# Substitutions in an antibody Fv against janus-B

The target is sex-regulated protein janus-B from Rhipicephalus microplus: MSECSSLESIPEVKLDNGRFKYVLIKVHDKTDPNRSKLLVRGSASATYHADIYEREMSKIESNSDFETECLGGGRIIHNPDCGEIKVFGYSQGYGQADHSKAVEILKRNFPDYKSITWSNEGY

The starting Fv, with its heavy chain (HC) and light chain (LC) each numbered sequentially: VH: QVQLVQSGAEVKKPGSSVKVSCKASGGTVSKYAISWVRQAPGQGLEWMGGIIFKFGVTNYAQKFQGRVTITADESTSTAYMELSSLRSEDTAVYYCARNDTFSGYLYLKVWGQGTTVTVSS VL: QSVLTQPPSVSEAPRQRVTISCSGSSSIIRNGLPNWYQQLPGKAPKLLIYYKHRRASGVSDRFSGSKSGTSASLAISGLQSEDEADYYCAAFDFSLEEYVFGGGTQLTVL

Predicted complex (target, then binder):
Amino acid sequence: MSECSSLESIPEVKLDNGRFKYVLIKVHDKTDPNRSKLLVRGSASATYHADIYEREMSKIESNSDFETECLGGGRIIHNPDCGEIKVFGYSQGYGQADHSKAVEILKRNFPDYKSITWSNEGY
Amino acid sequence: QVQLVQSGAEVKKPGSSVKVSCKASGGTVSKYAISWVRQAPGQGLEWMGGIIFKFGVTNYAQKFQGRVTITADESTSTAYMELSSLRSEDTAVYYCARNDTFSGYLYLKVWGQGTTVTVSS
Amino acid sequence: QSVLTQPPSVSEAPRQRVTISCSGSSSIIRNGLPNWYQQLPGKAPKLLIYYKHRRASGVSDRFSGSKSGTSASLAISGLQSEDEADYYCAAFDFSLEEYVFGGGTQLTVL
Repeated sequence: MSECSSLESIPEVKLDNGRFKYVLIKVHDKTDPNRSKLLVRGSASATYHADIYEREMSKIESNSDFETECLGGGRIIHNPDCGEIKVFGYSQGYGQADHSKAVEILKRNFPDYKSITWSNEGY
Repeated sequence: QVQLVQSGAEVKKPGSSVKVSCKASGGTVSKYAISWVRQAPGQGLEWMGGIIFKFGVTNYAQKFQGRVTITADESTSTAYMELSSLRSEDTAVYYCARNDTFSGYLYLKVWGQGTTVTVSS
Repeated sequence: QSVLTQPPSVSEAPRQRVTISCSGSSSIIRNGLPNWYQQLPGKAPKLLIYYKHRRASGVSDRFSGSKSGTSASLAISGLQSEDEADYYCAAFDFSLEEYVFGGGTQLTVL
């Protein structure tokens, strides 16, 4: 019996500290077309945006009820000591994520941060 | 629903340039990437480069770097590919193509009809 | 020589199944999410499969895609004479920052 990994149990955010690439991922619940979830995933160890997405896709789609889509990428600067996150840039392959949606998610997950901002400029 | 319509066939002399247009009709183009792909007679498909419309950012395949210029005009929903210093081996069909909703190059869903460019003396 | 390697040709009898392979580095196959295109004689390419296994709108369920490790595959079941075409795999290579096509595979239905 597979783990009852509901859509709700998938963390919305996984980030490192510092400056790194990020992707915005949509998870589709194949058993209910009205259920989906957006994820923010950033990793300082990733060389390419694809490294982040492929890793998350492999993990999430191991549950056959889920399918994912990369909605674009960019870069994040995450300074937890100052309570600051900046979201910007784009991915050449996946395109530019809707950074405003990423910031909405980040504000929910870091409610005590002083500054969570985005820009469509930069790389 | 969205169609890509390209300019007509061209016959060019070696050493000259060609500029092919690709107009999007029946849809919105503001955040799409447009790619240019060519195919010489009897040969495979070759990605030449593209432009991300929203950013005005271009990418060129290494093979064509320095000879290809890709531009876009948002007001007319038209992308252009200009290939300079033409040689006989540049004789090919030139296609424009794009994905539907991404601003990147992940896949090419909509294709133009192709523009035959013949380079002959 | 292409970063993505395909057999130059494959053939199979009508109503049978054929598989077309596409080999490349782990980075382009795994990370680039290979796509498949059909090109009928004299026509522009047509997207068949994207995101490794998603079928484009209007494409028959006789066409399916898969990937594993450093390889991707297109399978065509119930072969018909109208499936005779060239088939290309392609993917975005994140290291080169280029979209890359395989060399193409000519399918003959005998």

All structures and binding outcomes here are computed predictions, not measurements.

## HC V57T

HC V57T, in CDR-H2, ranks better than the starting design. Valine only grazes target Tyr90, whereas threonine forms a hydrogen bond to it. The two side chains are similar in shape, so the gain plausibly comes from placing a hydroxyl beside a polar partner without adding bulk. This mutant becomes the reference, the best design so far, on which further substitutions are made.

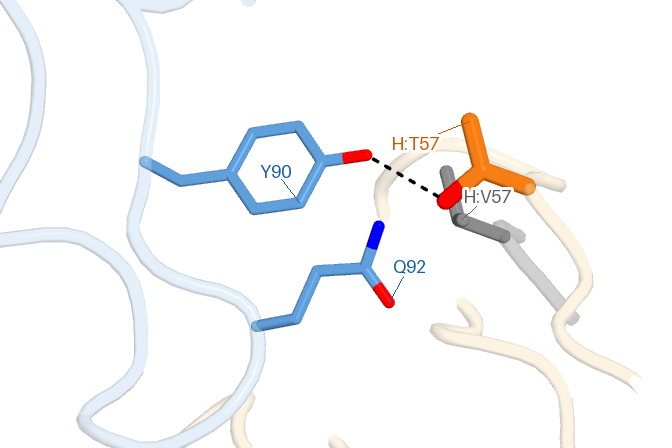
HC V57T with target Tyr90 and Gln92, showing the old side chain in gray, the new one in orange and target residues in blue. Here and below, any dashes link polar atoms that lie close in one sampled model; some don't hold up in repeat predictions, and the text doesn't count them.

## LC F92S

LC F92S, in CDR-L3, is predicted to be severely damaging. Phenylalanine rests against target Gln92 and Gly93, a loop segment where glycine leaves room for a flat ring. Serine is probably too small to cover that surface, although the mutant cannot be placed reliably on the target and its contacts are unknown. LC Phe92 stays.

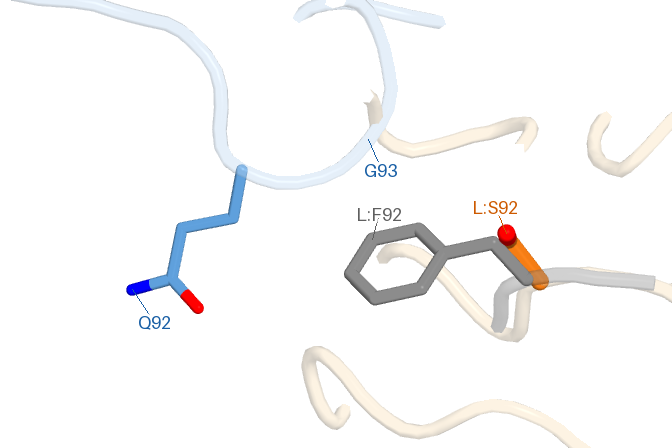
LC F92S overlaid on the earlier design's pose, with target Gln92 and Gly93.

## HC F55L

HC F55L comes out ahead in the prediction. The CDR-H2 phenylalanine lies against target Tyr90 and Gln96, while leucine touches only Tyr90. Three hydrogen bonds also disappear: HC Lys54 to target Gln96, HC Thr57 to target Tyr90, and LC His53 to target Glu67. These losses do not explain the improvement. HC F55L joins HC V57T in the reference.

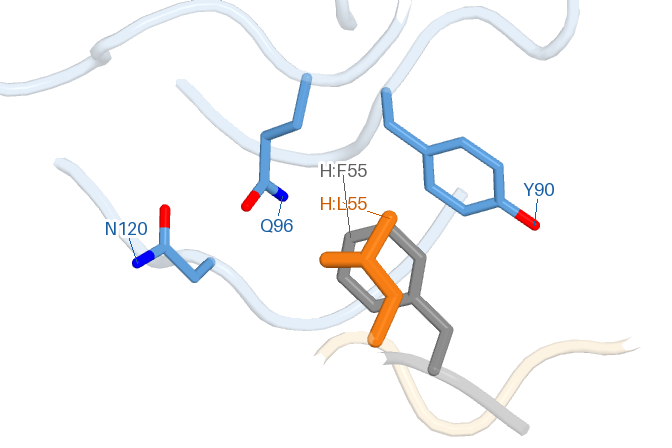
HC F55L with target Tyr90, Gln96 and Asn120.

## LC F94L

LC F94L, in CDR-L3, ranks far worse and is discarded. Phenylalanine spans two stretches of the target, Tyr48 and Ala50 in one and Gly93 and Tyr94 in the other. Leucine reaches only the first pair, which suggests that hydrophobicity alone is insufficient. HC Tyr105, LC Asn31 and LC Ser95 also lose their packing against target Gln92, Ala50 and Tyr48, respectively.

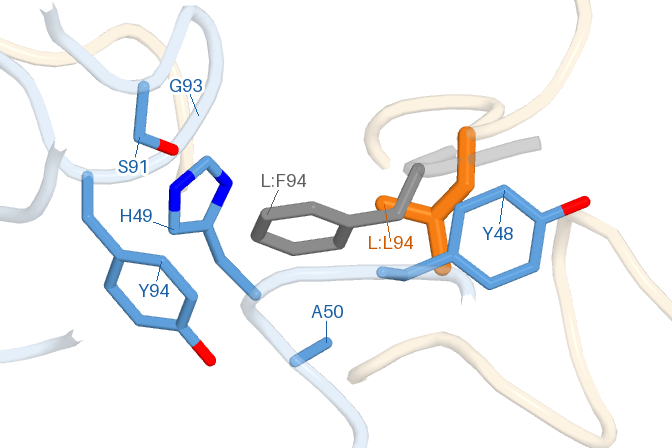
LC F94L with target Tyr48, Ala50, Gly93 and Tyr94.

## LC R30Q

LC R30Q is expected to reduce affinity. This CDR-L1 arginine lies against Glu54 on a target helix, while glutamine finds no lasting contact. A shorter, uncharged side chain is probably a poorer partner for that acidic residue. Elsewhere, LC Arg54 switches its salt bridge from target Glu69 to Glu61, and LC Asn31 loses contact with target Ala50. The reference keeps LC Arg30.

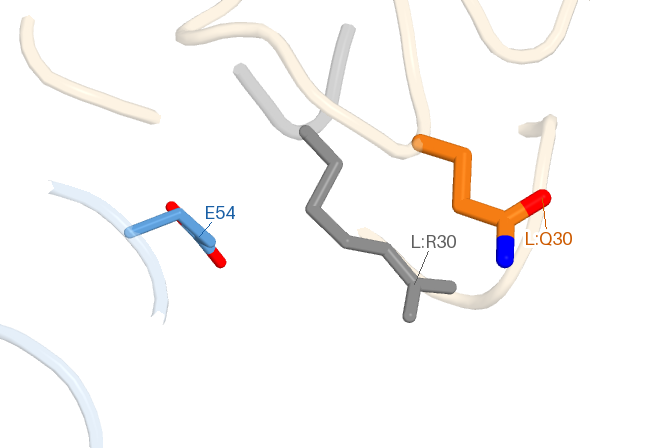
LC R30Q with target Glu54.

## HC G104L

HC G104L, in CDR-H3, is predicted to be strongly deleterious. Glycine skims the target loop from Gln92 to Gly95. Leucine presses against target Gly95, but two hydrogen bonds are lost: HC Ser103 to the backbone of target Gln96, and LC Glu97 to target Tyr123. The close fit may depend on glycine's small size or backbone flexibility. HC Gly104 is retained.

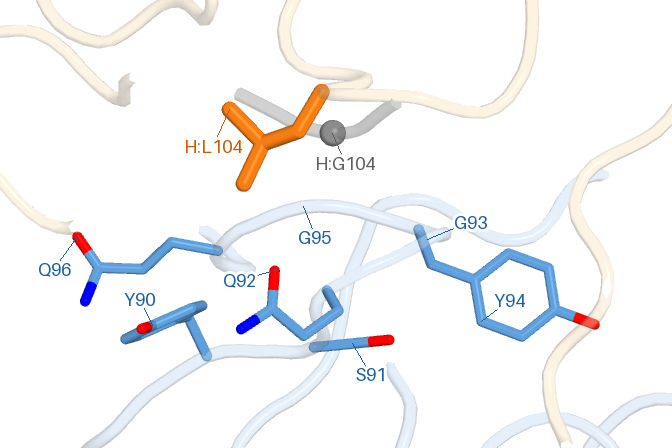
HC G104L with the target loop from Tyr90 to Gln96.

## LC E97K

With LC E97K, the Fv comes out far behind in the prediction, so the reference is unchanged. The CDR-L3 glutamate forms a hydrogen bond with target Tyr123. Lysine reverses the charge and cannot accept a hydrogen bond from a tyrosine hydroxyl. That is a plausible cause, but the mutant's position on the target is too uncertain to say what lysine does.

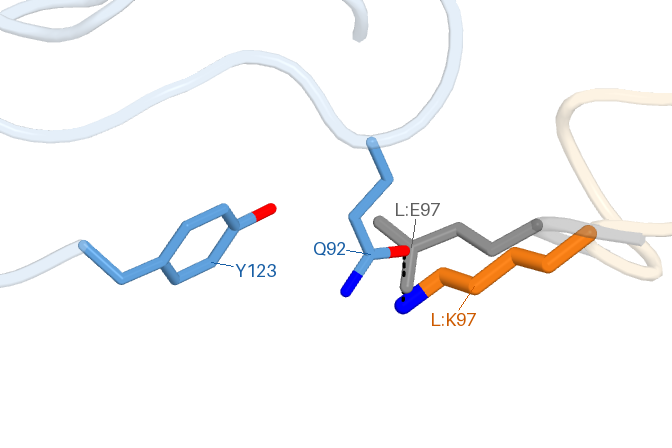
LC E97K with target Gln92 and Tyr123.

## LC F94H

LC F94H is expected to reduce affinity sharply. Histidine keeps phenylalanine's contacts with target Tyr48 and Ala50 but loses Gly93 and Tyr94. The hydrogen bond from HC Ser103 to the backbone of target Gln96 goes too. A smaller, more polar ring seems unable to span this site, and the mutant is set aside.

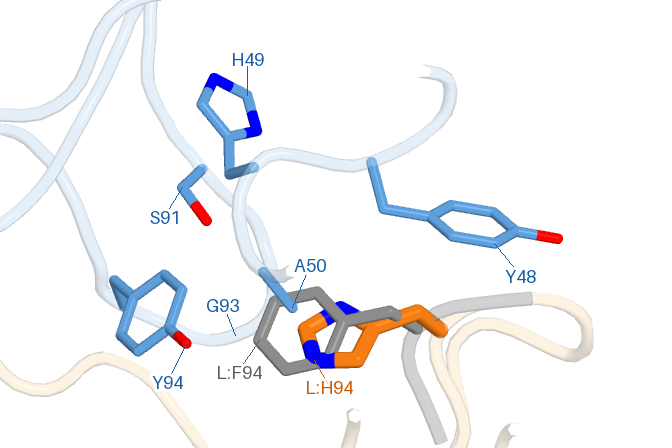
LC F94H with target Tyr48, Ala50, Gly93 and Tyr94.

## LC F94Y

LC F94Y ranks far worse, although it adds only a hydroxyl. The ring still meets target Tyr48, Ala50 and Gly93, but no longer target Tyr94. HC Tyr105 and LC Asn31 lose their packing against target Gln92 and Ala50, respectively, and LC Arg54 loses its salt bridge to target Glu69. The site may be unable to accommodate the hydroxyl without shifting. Phenylalanine remains.

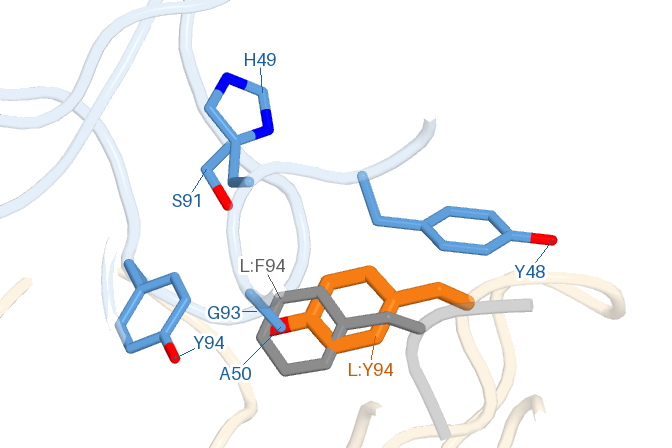
LC F94Y with target Tyr48, Ala50, Gly93 and Tyr94.

## HC S103L

HC S103L, in CDR-H3, is predicted to be damaging and is not carried forward. Serine forms a hydrogen bond to the backbone of target Gln96, whereas leucine simply leans on that residue. HC Phe102 gains a backbone hydrogen bond to the same glutamine, but HC Tyr105 stops packing against target Gln92 and LC Glu97 loses its bond to target Tyr123. The new contacts apparently fail to compensate.

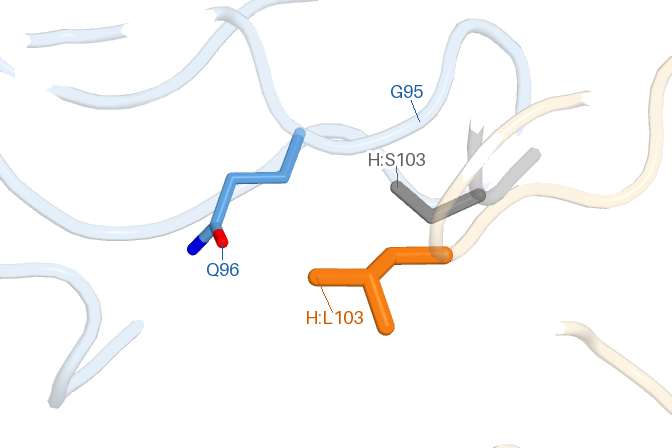
HC S103L with target Gly95 and Gln96.

## LC N31L

LC N31L, in CDR-L1, is predicted to be beneficial. Asparagine touches target Ala50 and forms a hydrogen bond to Asp51. Leucine gives up that bond and settles against both Ala50 and Glu54, about one turn apart on the target helix. Covering the alanine methyl and the carbon portion of glutamate may be worth more than a hydrogen bond for which water competes. This mutant becomes the reference.

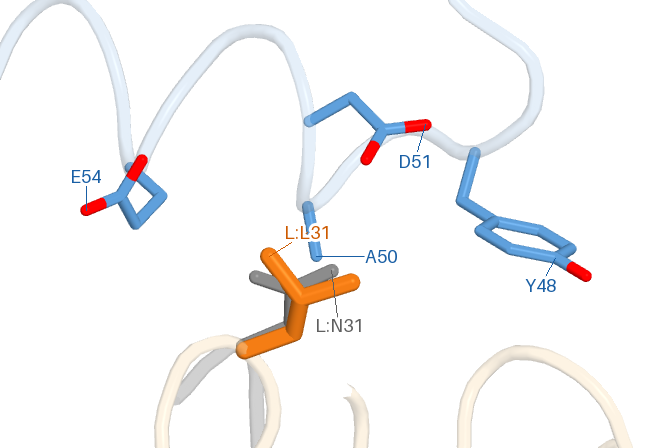
LC N31L with target Tyr48, Ala50, Asp51 and Glu54.

## LC F94N

LC F94N comes out behind the updated reference in the prediction and is dropped. Of phenylalanine's four target partners, asparagine keeps only Tyr48, probably because it is too small and polar to cover the rest. LC Leu31 picks up a contact with target Tyr48 as LC Ser95 loses one. HC Tyr105 also loses its packing against target Gln92, and LC Glu97 its bond to target Tyr123.

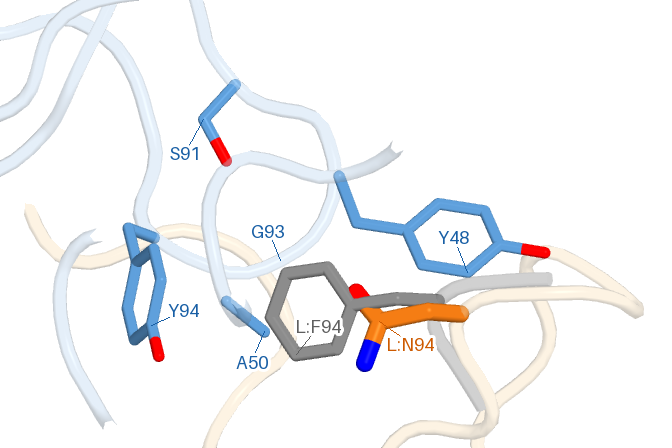
LC F94N with target Tyr48, Ala50, Gly93 and Tyr94.

## HC Y105L

HC Y105L ranks worse. The CDR-H3 tyrosine makes backbone-to-backbone hydrogen bonds with target Gln92 and Gly93, and also rests against Gln92. Leucine preserves only the bond to Gly93. The ring may help hold the two backbones in alignment, which would explain how a side chain can affect bonds it does not form itself. Tyrosine stays.

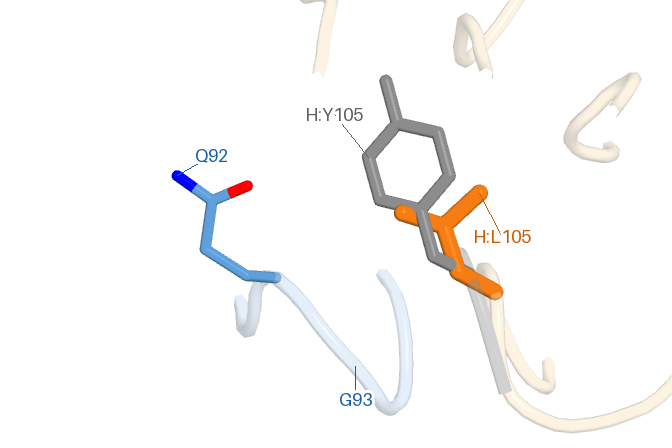
HC Y105L with target Gln92 and Gly93.

## HC L106N

HC L106N, in CDR-H3, is predicted to be deleterious and is not adopted. The backbone hydrogen bond to target Gly93 survives, but asparagine loses leucine's contact with target Tyr94. A polar amide probably suits that aromatic neighbor less well than a hydrocarbon of similar size. Elsewhere, LC Leu31 gains packing against target Tyr48, while HC Tyr105 loses it against target Gln92.

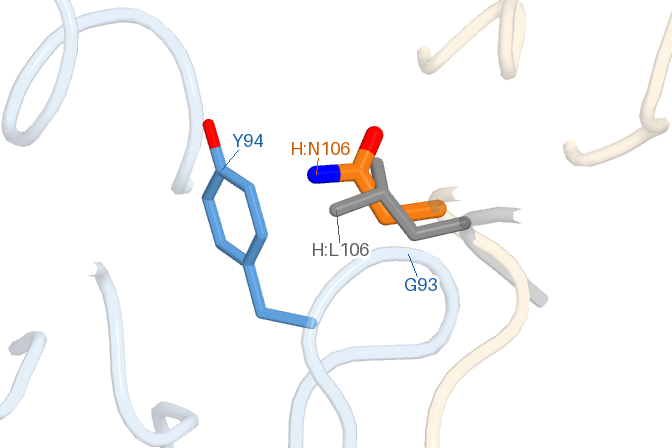
HC L106N with target Gly93 and Tyr94.

## HC V57T + HC F55L + LC N31L

The best design overall combines these three substitutions: VH: QVQLVQSGAEVKKPGSSVKVSCKASGGTVSKYAISWVRQAPGQGLEWMGGIIFKLGTTNYAQKFQGRVTITADESTSTAYMELSSLRSEDTAVYYCARNDTFSGYLYLKVWGQGTTVTVSS VL: QSVLTQPPSVSEAPRQRVTISCSGSSSIIRLGLPNWYQQLPGKAPKLLIYYKHRRASGVSDRFSGSKSGTSASLAISGLQSEDEADYYCAAFDFSLEEYVFGGGTQLTVL

It ranks far better than the starting Fv, and its interface is predicted with confidence.

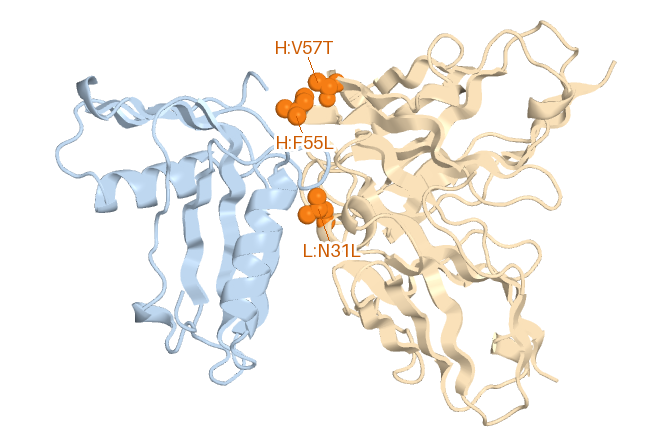
The final complex, with the target in pale blue, the binder in pale orange and side chains that differ from the start as orange spheres.

## What janus-B wants from a binder

The predictions favor a close fit to the target loop from Tyr90 to Gln96. In CDR-H3, that means a small hydrogen-bonding side chain at HC Ser103, minimal bulk at HC Gly104, an aromatic ring at HC Tyr105 and a hydrophobic side chain at HC Leu106. In CDR-L3, they favor the ring of LC Phe92, an acceptor for target Tyr123 at LC Glu97, and specifically phenylalanine at LC position 94. All four replacements there lose contact with target Tyr94 and rank worse.

Leucine is preferred to phenylalanine at HC position 55, beside target Tyr90. Threonine is preferred to valine at HC position 57, although its hydrogen bond is absent from the final model.

Along the target helix, the predictions favor hydrophobic LC Leu31 over Ala50 and Glu54, with positively charged LC Arg30 forming a salt bridge to that glutamate. LC Lys52 and LC Arg54 pair with target Glu61 and Glu69 in the final model, but no mutant tests their importance.

The changes to avoid, by these predictions, are replacing the CDR-L3 phenylalanines, adding bulk at HC positions 103 and 104, giving up side-chain packing at HC positions 105 and 106, neutralizing LC Arg30 and reversing the charge of LC Glu97.